# Shaping a nanobody against a RelE/StbE toxin

The target is a RelE/StbE-family mRNA interferase toxin from a type II toxin-antitoxin system in Planctomycetia, possibly a single domain of the protein.

Target sequence: MAKLPNSFRSRNRTTKDFRDLFARLPRRIQELTRSACVLFDADPDHPSLRHHKLDDLKKASHLPDSFSVSITMQYRAIYFVDNNGINVWYWIGTHADCDTFTGKK

The binder is a 118-residue nanobody, whose three variable loops are called CDR1, CDR2 and CDR3.

Starting sequence: EVQLQASGGGLVQPGGSLRLSCAASGITVRNAVTSWYRQAPGKQREVVATISITGRALYQDSVEGRFTISRDMAKNTVYLQMNSLKPEDTAVYFCNAKVVRDTILDYWGQGTQVTVSS

Folding the sequences together gives this model.
């Protein structure tokens, strides 16, 4: 598995929960996740990322002030920003599971 | 050892006010997502108010405009100011803190009873 760029690691980190979810993904999706991380570091507003802030719905399981990024049409990752401006990636999964996790269905 | 010490509950008349406090030790409230939950008899525990790591407040619809969550980082304490109290606000109130390390750690305080009755 190729290392992520140093600039990405300086502003982003992953939780154990994220790494456990990632390890269960198909290998193709794991590779595409690395490609999405490179794109996010270079241009977080790139249209293919569909980068947006999540709604804070009461039935949601995600942390407040979290953001979603698309890996593919079918897979998403979620991060929040800590007090040091670091993006903390704590969830990844299918679009359907993301809807459940974020309280959209 | 992490401890969340909730206090400030009591008996008040409808329309009255109370201020709940949650003093934290072993964690820093600045680096936590902190919330107040409540549980009425025979009901599920529900979130009432949350303050994000960056200080943004979120409220359950039934309390918005009447309750205010805040924190004092010098005292490492989270507050819930409850105004215009109604009988339906009667519950045991709990403070909660979520701290993100290599995993999300979830801490709970003991409850404090709030009773709104004429």
């Amino acid at each position: 598995m190729a290392k992520l760029p140093n600039s990405f690691r300086s502003r982003n980190r992953t939780t154990k929960d994220f790494r456990d979810l990632f390890a269960r993904l198909p290998r193709r999706i794991q590779e595409l996740t690395r490609s999405a991380c490179v794109l996010f570091d270079a241009d977080p507003d790139h249209p293919s990322l569909r980068h947006h802030k999540l709604d804070d719905l009461k039935k949601a399981s995600h942390l407040p002030d979290s953001f979603s990024v698309s890996i593919t049409m079918q897979y998403r990752a979620i991060y929040f920003v800590d007090n040091n401006g670091i993006n903390v990636w704590y969830w990844i999964g299918t679009h359907a599971d993301c809807d459940t996790f974020t309280g959209k269905k | 050892e992490v401890q969340l010490q909730a206090s400030g509950g009591g008996l008040v008349q409808p329309g009255g006010s109370l201020r709940l406090s949650c003093a934290a030790s072993g964690i820093t409230v600045r680096n936590a997502v902190t919330s107040w939950y409540r549980q009425a008899p025979g009901k599920q525990r529900e979130v009432v108010a949350t303050i994000s790591i960056t200080g943004r407040a979120l409220y359950q619809d039934s309390v918005e405009g009447r309750f205010t969550i805040s924190r004092d980082m010098a005292k490492n304490t989270v507050y819930l100011q409850m105004n215009s109290l109604k009988p339906e606000d009667t519950a045991v109130y709990f403070c909660n803190a979520k701290v993100v390390r290599d995993t999300i750690l979830d801490y709970w305080g003991q409850g404090t009873q709030v009773t709104v009755s004429s």

The site on the target includes a stretch from Arg13 to Arg19, a loop region from Lys53 to Asp65, and a patch around Phe80, Asn83 and Tyr90. Numbering is sequential along each chain, without an antibody numbering scheme.

All structures here are computed, and every effect on binding is a prediction, not a measurement. Mutations are always in the binder. Each mutant is compared with the template, the best design so far, beginning with the starting sequence.

## CDR3 and the neighboring loops

What does V100F + D102N do in CDR3?

Result: The mutant is predicted to bind far more weakly and cannot be placed reliably. In the template, binder Val100 rests on target Phe80, while binder Asp102 hydrogen-bonds to target Lys16 and forms a salt bridge with target Arg19. Phenylalanine may crowd the first spot, and neutral asparagine cannot form the salt bridge.

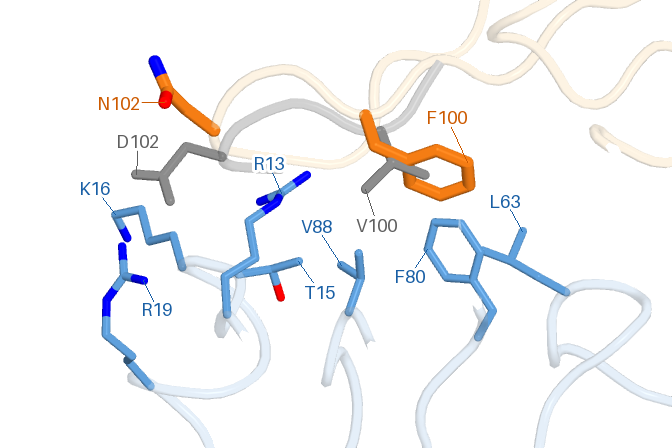
V100F + D102N overlaid on the template's pose near target Arg19 and Phe80, with old side chains gray, new ones orange and target residues blue. In every panel, a dashed line is a polar contact in that particular model; only those that persist from model to model count as bonds in the text.

How does V33D + R101G, in CDR1 and CDR3, compare?

Result: Tighter binding is predicted, and this mutant becomes the template. Binder Asp33 lies against target Pro64 as valine did, and binder Gly101 keeps the hydrogen bond to target Arg13, which needs only backbone. Binder Ile53 gains contact with target Asp82, while binder Thr103 trades its bond to target Asp17 for packing on target Lys16. Binder Asp102 loses one bond to that lysine. These shifts do not clearly explain the gain.

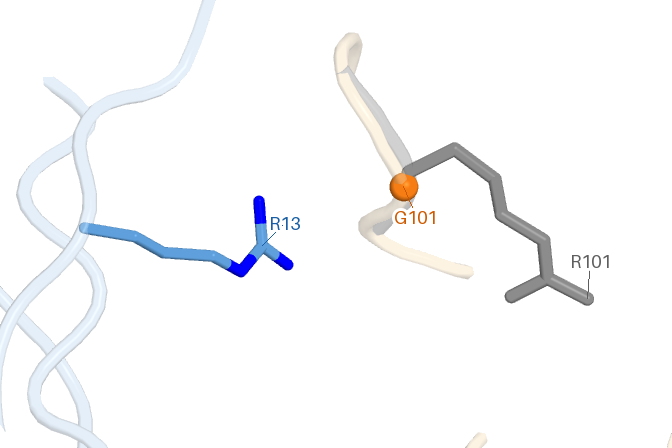
R101G beside target Arg13.

What follows from I53Q + V100N, in CDR2 and CDR3?

Result: Predicted binding is much weaker, with no dependable pose. Binder Ile53 and Val100 both pack on target Phe80 in the template. Polar amides are probably poor substitutes for branched hydrocarbons against an aromatic ring.

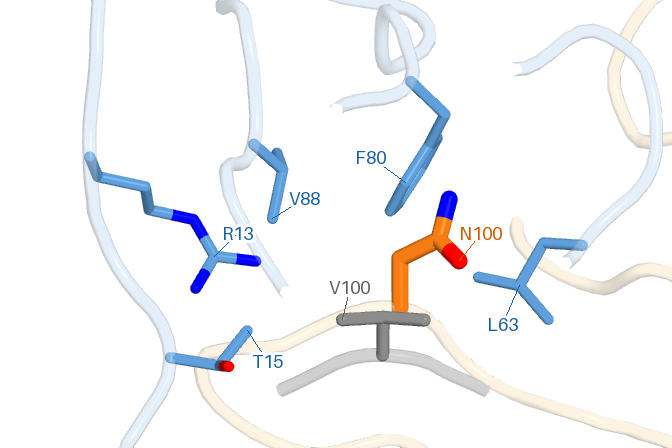
V100N superimposed on the template's pose, near target Leu63, Phe80 and Val88.

What is the effect of R30N + T103D, in CDR1 and CDR3?

Result: This pair is also predicted to bind far more weakly, and its position is unresolved. Binder Arg30 packs and makes a backbone hydrogen bond at target Asn83, and binder Thr103 leans on target Lys16. An aspartate at 103 might be repelled by nearby target Asp17, though either mutation could be responsible.

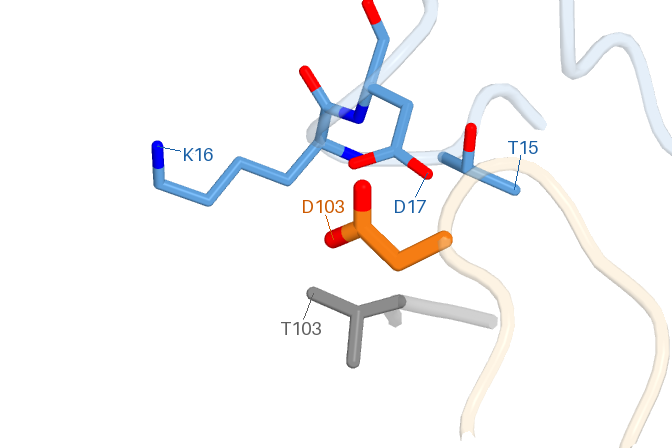
T103D overlaid on the template's pose beside target Lys16 and Asp17.

What happens with Y59F in CDR2 plus the reversion G101R, together Y59F + G101R?

Result: The mutant is predicted to bind more tightly and takes over as template, retaining V33D. Binder Tyr59 only grazes target Lys58, and phenylalanine makes no lasting contact. Binder Arg101 keeps the backbone bond to target Arg13, while binder Thr103 leaves target Lys16 and regains its bond to target Asp17. That bond may help, but neither mutation can be credited alone.

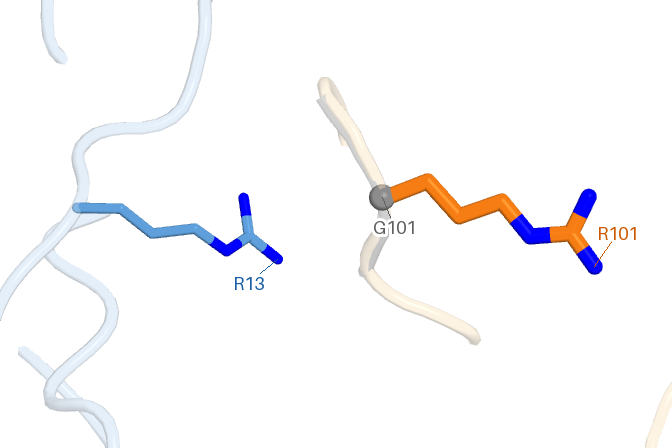
G101R next to target Arg13.

## The CDR2 side

How does R30G + L58Y, in CDR1 and CDR2, fare?

Result: It is predicted to bind more weakly, so the template stays. Binder Gly30 preserves the backbone bond to target Asn83. Binder Leu58 packs on target Asp56 and Pro64, whereas tyrosine keeps the proline contact and hydrogen-bonds to target Lys53 and Asp65. Binder Ile104 gains contact with target Leu63, but binder Arg56 loses its salt bridge to target Asp56. The new contacts may not repay that loss, or glycine may loosen CDR1.

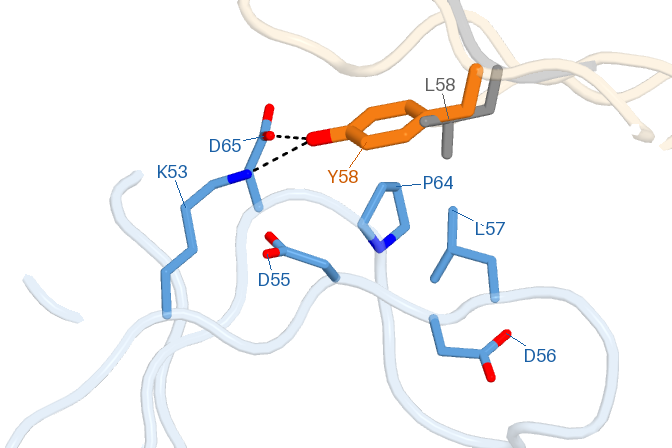
L58Y among target Lys53, Asp56, Pro64 and Asp65.

What do two tyrosines in CDR2, I53Y + R56Y, do?

Result: Binding is predicted to be far weaker, and no convincing complex emerges. Binder Arg56 pairs with target Asp56 and Asp65, despite the like charge of nearby target Lys53. Tyrosine cannot make those salt bridges, and a second one may be too bulky where binder Ile53 meets target Phe80 and Asp82.

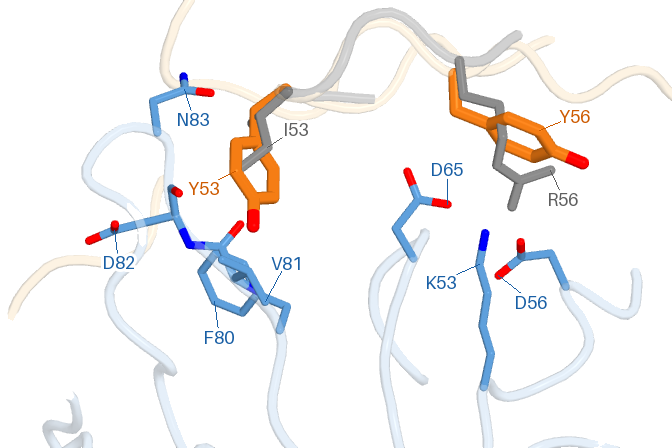
I53Y + R56Y set on the template's pose, near target Asp56, Asp65 and Phe80.

## CDR3 and its flanks

Where does V100S + R101N lead?

Result: It leads to much weaker predicted binding and an uncertain placement. Binder position 101 bonds to target Arg13 through its backbone and has already accepted glycine. Suspicion therefore falls more on serine at 100, which offers target Phe80 little nonpolar surface.

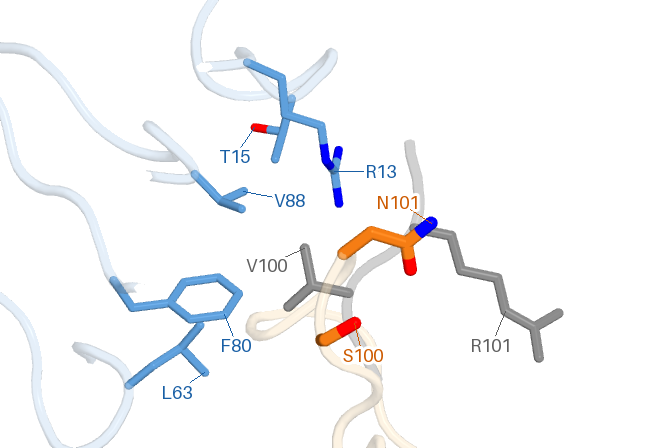
V100S + R101N overlaid on the template's pose, near target Arg13 and Phe80.

What about N31L + D102E, in CDR1 and CDR3?

Result: The mutant is expected to bind far more weakly and lacks a trustworthy pose. Leucine cannot reproduce a side-chain hydrogen bond from binder Asn31 to target Asn83. Glutamate keeps the charge of binder Asp102, but its extra length may spoil the combined fit to target Arg19 and the target Lys16 backbone.

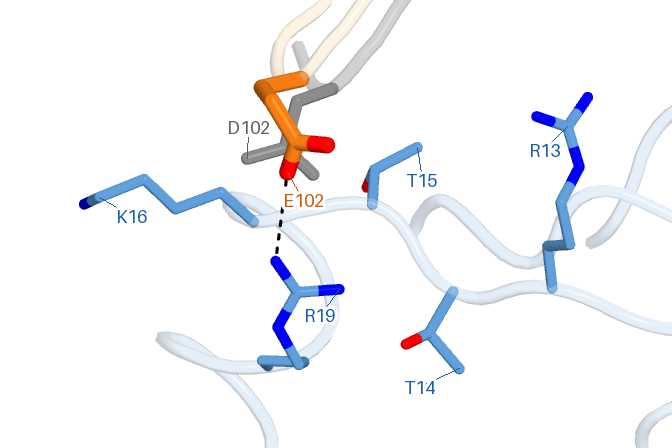
D102E near target Lys16 and Arg19.

How do two arginines, I53R + I104R, affect the design?

Result: Predicted affinity falls sharply, with no reliable docking. Binder Ile53 packs on target Phe80 and Asp82, and binder Ile104 on target Tyr90. Long, charged side chains probably suit these snug contacts poorly, even with an aspartate nearby.

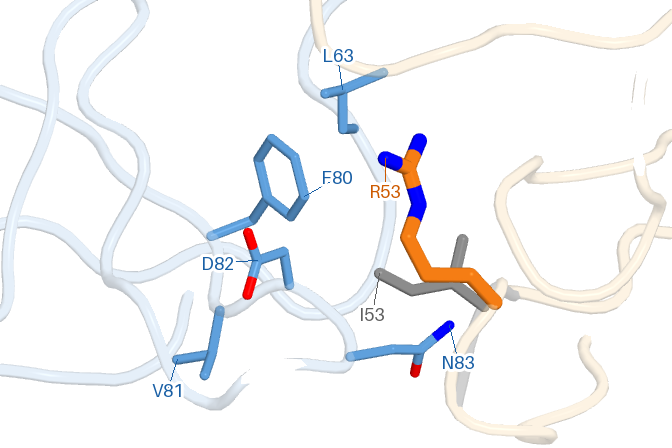
I53R superimposed on the template's pose beside target Phe80 and Asp82.

What comes of D33V + K98E, in CDR1 and CDR3?

Result: Much weaker binding is predicted, and the pose is unsettled. Binder Asp33 sits on target Pro64, as valine does in the starting design, and binder Lys98 only brushes target Leu63. These contacts do not explain the drop. The charge reversal at 98 could matter, but it is not tested alone.

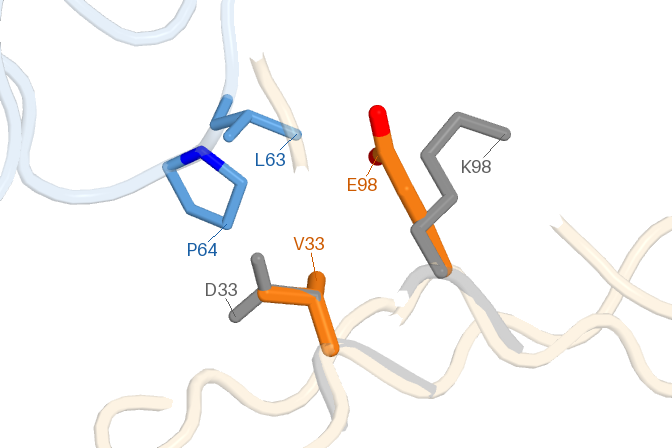
D33V + K98E overlaid on the template's pose near target Leu63 and Pro64.

## The Pro64 loop and its surroundings

What does T50R + L58G change in CDR2?

Result: The mutant is predicted to bind far more weakly. Binder Thr50 hardly reaches target Pro64, whereas arginine bonds to the target Asp56 backbone and packs on target Leu57. Binder Val47 also meets that leucine, and binder Asp102 gains packing on target Lys16. Glycine, however, gives up the hold of binder Leu58 on target Asp56 and Pro64, which may outweigh the additions.

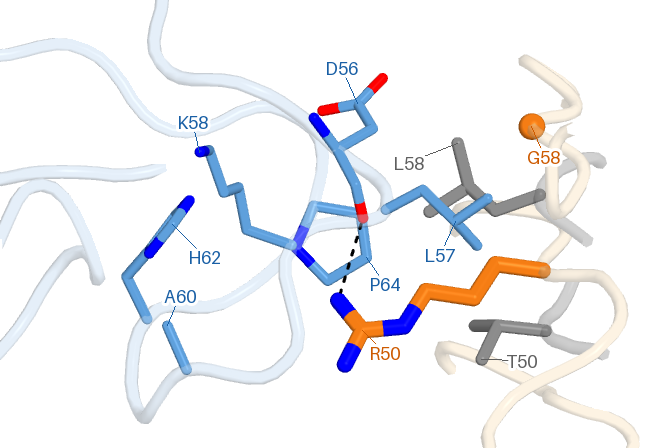
T50R + L58G beside target Asp56, Leu57 and Pro64.

How does I53R + D102I, in CDR2 and CDR3, turn out?

Result: Far weaker binding is predicted, without a credible pose. Arginine again replaces binder Ile53 against target Phe80, and isoleucine removes the charge that binder Asp102 presents to target Arg19. Either mismatch could suffice.

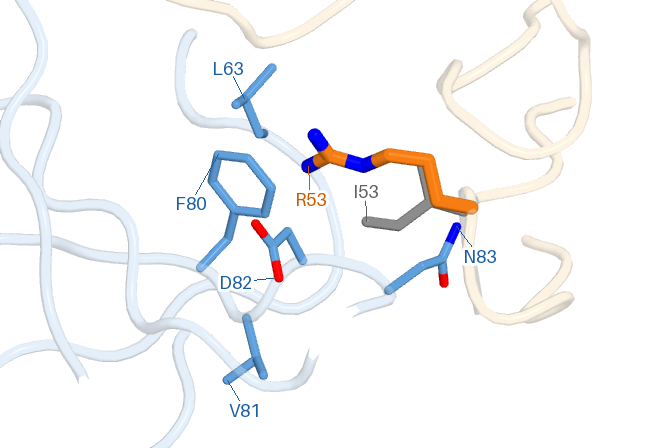
I53R set on the template's pose near target Phe80, Asp82 and Asn83.

What is the outcome of D33R + T54I, in CDR1 and CDR2?

Result: Predicted binding weakens greatly, and the placement is unreliable. Arginine is much longer than binder Asp33 and may not fit against target Pro64. Isoleucine lacks the hydroxyl that lets binder Thr54 hydrogen-bond to target Asp65.

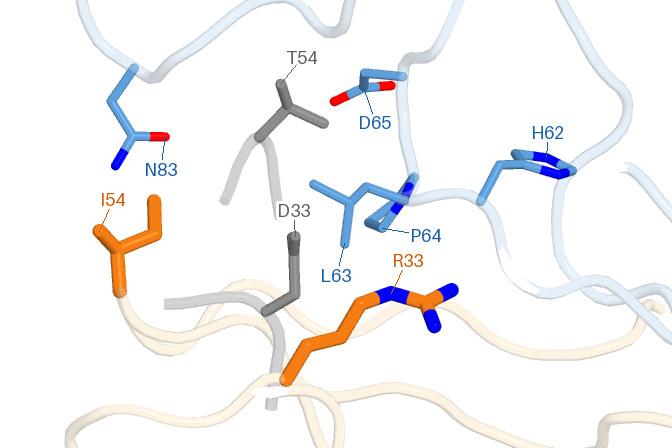
D33R + T54I near target Pro64 and Asp65.

How does D33Y + T103S, in CDR1 and CDR3, behave?

Result: It is predicted to bind much more weakly. Binder Tyr33 extends its packing from target Pro64 to target Leu63. Binder Ser103, though it keeps a hydroxyl, loses threonine's bond to target Asp17 and just skims target Lys16. The lost bond or the bulkier ring may be the cause.

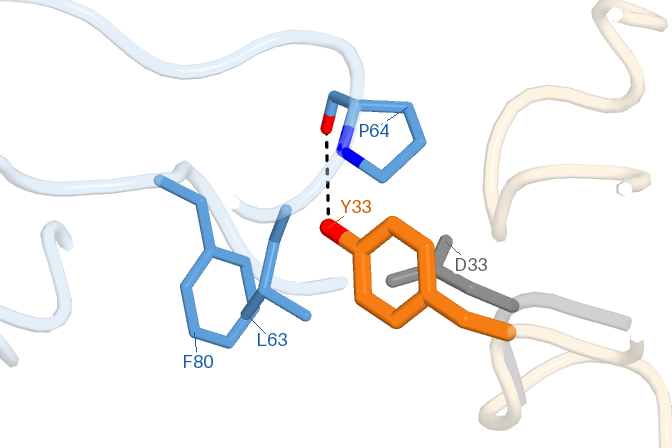
D33Y against target Leu63 and Pro64.

What happens when CDR2 takes R56F + L58F?

Result: A large loss of affinity is predicted, and no pose stands out. Phenylalanine cannot replace the salt bridges from binder Arg56 to target Asp56 and Asp65. A ring at binder position 58 may also fit target Asp56 and Pro64 less well than leucine, consistent with the tyrosine mutant.

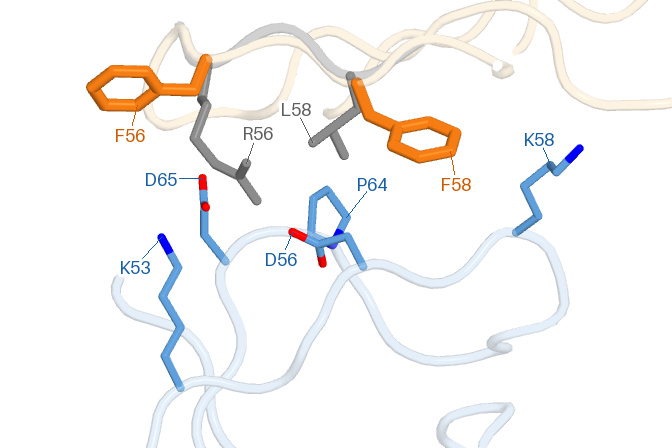
R56F + L58F overlaid on the template's pose near target Asp56, Pro64 and Asp65.

## The charged edges of the site

What does D102G + T103H do to CDR3?

Result: This mutant is predicted to bind far more weakly and cannot be docked with confidence. Glycine removes the salt bridge from binder Asp102 to target Arg19 and may loosen the backbone that pairs with target Lys16. Histidine may be too large to copy the bond from binder Thr103 to target Asp17.

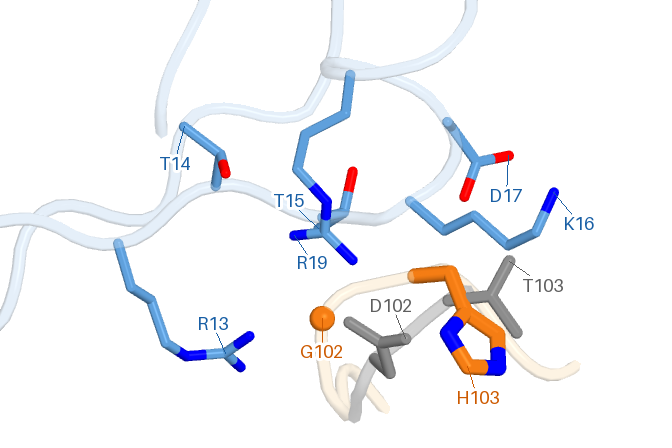
D102G + T103H superimposed on the template's pose near target Lys16, Asp17 and Arg19.

How does I53P + R56K perform in CDR2?

Result: Predicted binding is far weaker, with no secure placement. Proline may distort the loop where binder Ile53 meets target Phe80. Lysine keeps the charge of binder Arg56 but lacks its broad guanidinium group, which may be needed to span target Asp56 and Asp65.

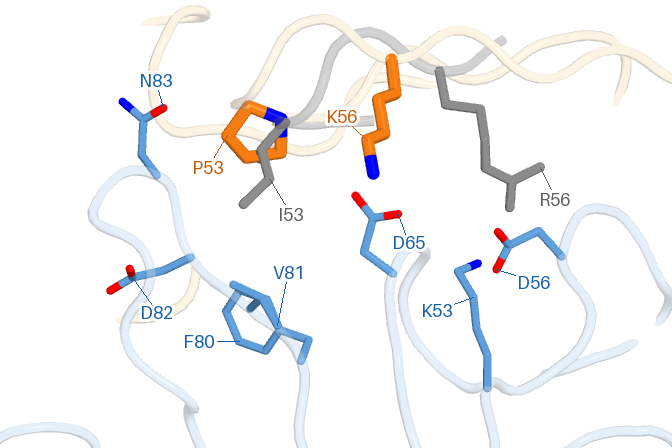
I53P + R56K near target Asp56, Asp65 and Phe80.

## What the target favors

The best design is the starting nanobody with V33D + Y59F, position 101 having returned to arginine. It is predicted to bind far more tightly than the start, with moderate confidence in the modeled interface.

Final sequence: EVQLQASGGGLVQPGGSLRLSCAASGITVRNADTSWYRQAPGKQREVVATISITGRALFQDSVEGRFTISRDMAKNTVYLQMNSLKPEDTAVYFCNAKVVRDTILDYWGQGTQVTVSS

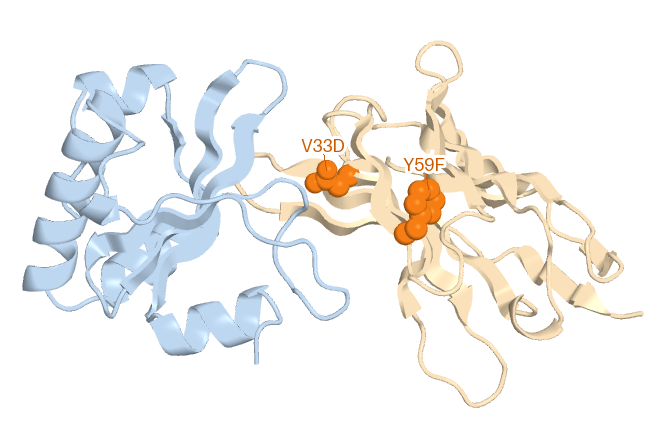
The final complex, with the target pale blue, the binder pale orange and the V33D + Y59F side chains as orange spheres.

Because mutations come in pairs, each positional preference is an inference. The predictions favor branched, nonpolar side chains at the packing positions: binder Ile53 and Val100 on target Phe80, binder Ile104 on target Tyr90, and binder Leu58 on target Asp56 and Pro64. Binder position 33 appears to suit a small residue against that proline, with aspartate in the best design.

They also favor specific charge pairs, with binder Arg56 bridging target Asp56 and Asp65, and binder Asp102 facing target Arg19. Short polar side chains complete the fit: binder Asn31 bonds to target Asn83, binder Ser52 and Thr54 to target Asp65, and binder Thr103 to target Asp17. Binder positions 30, 101 and 102 supply backbone hydrogen bonds.

The predictions argue against polar, charged or bulky replacements at the nonpolar packing positions, large residues at binder position 33, and giving up a salt bridge for new contacts. Even swaps that preserve charge appear only in mutants predicted to bind far more weakly.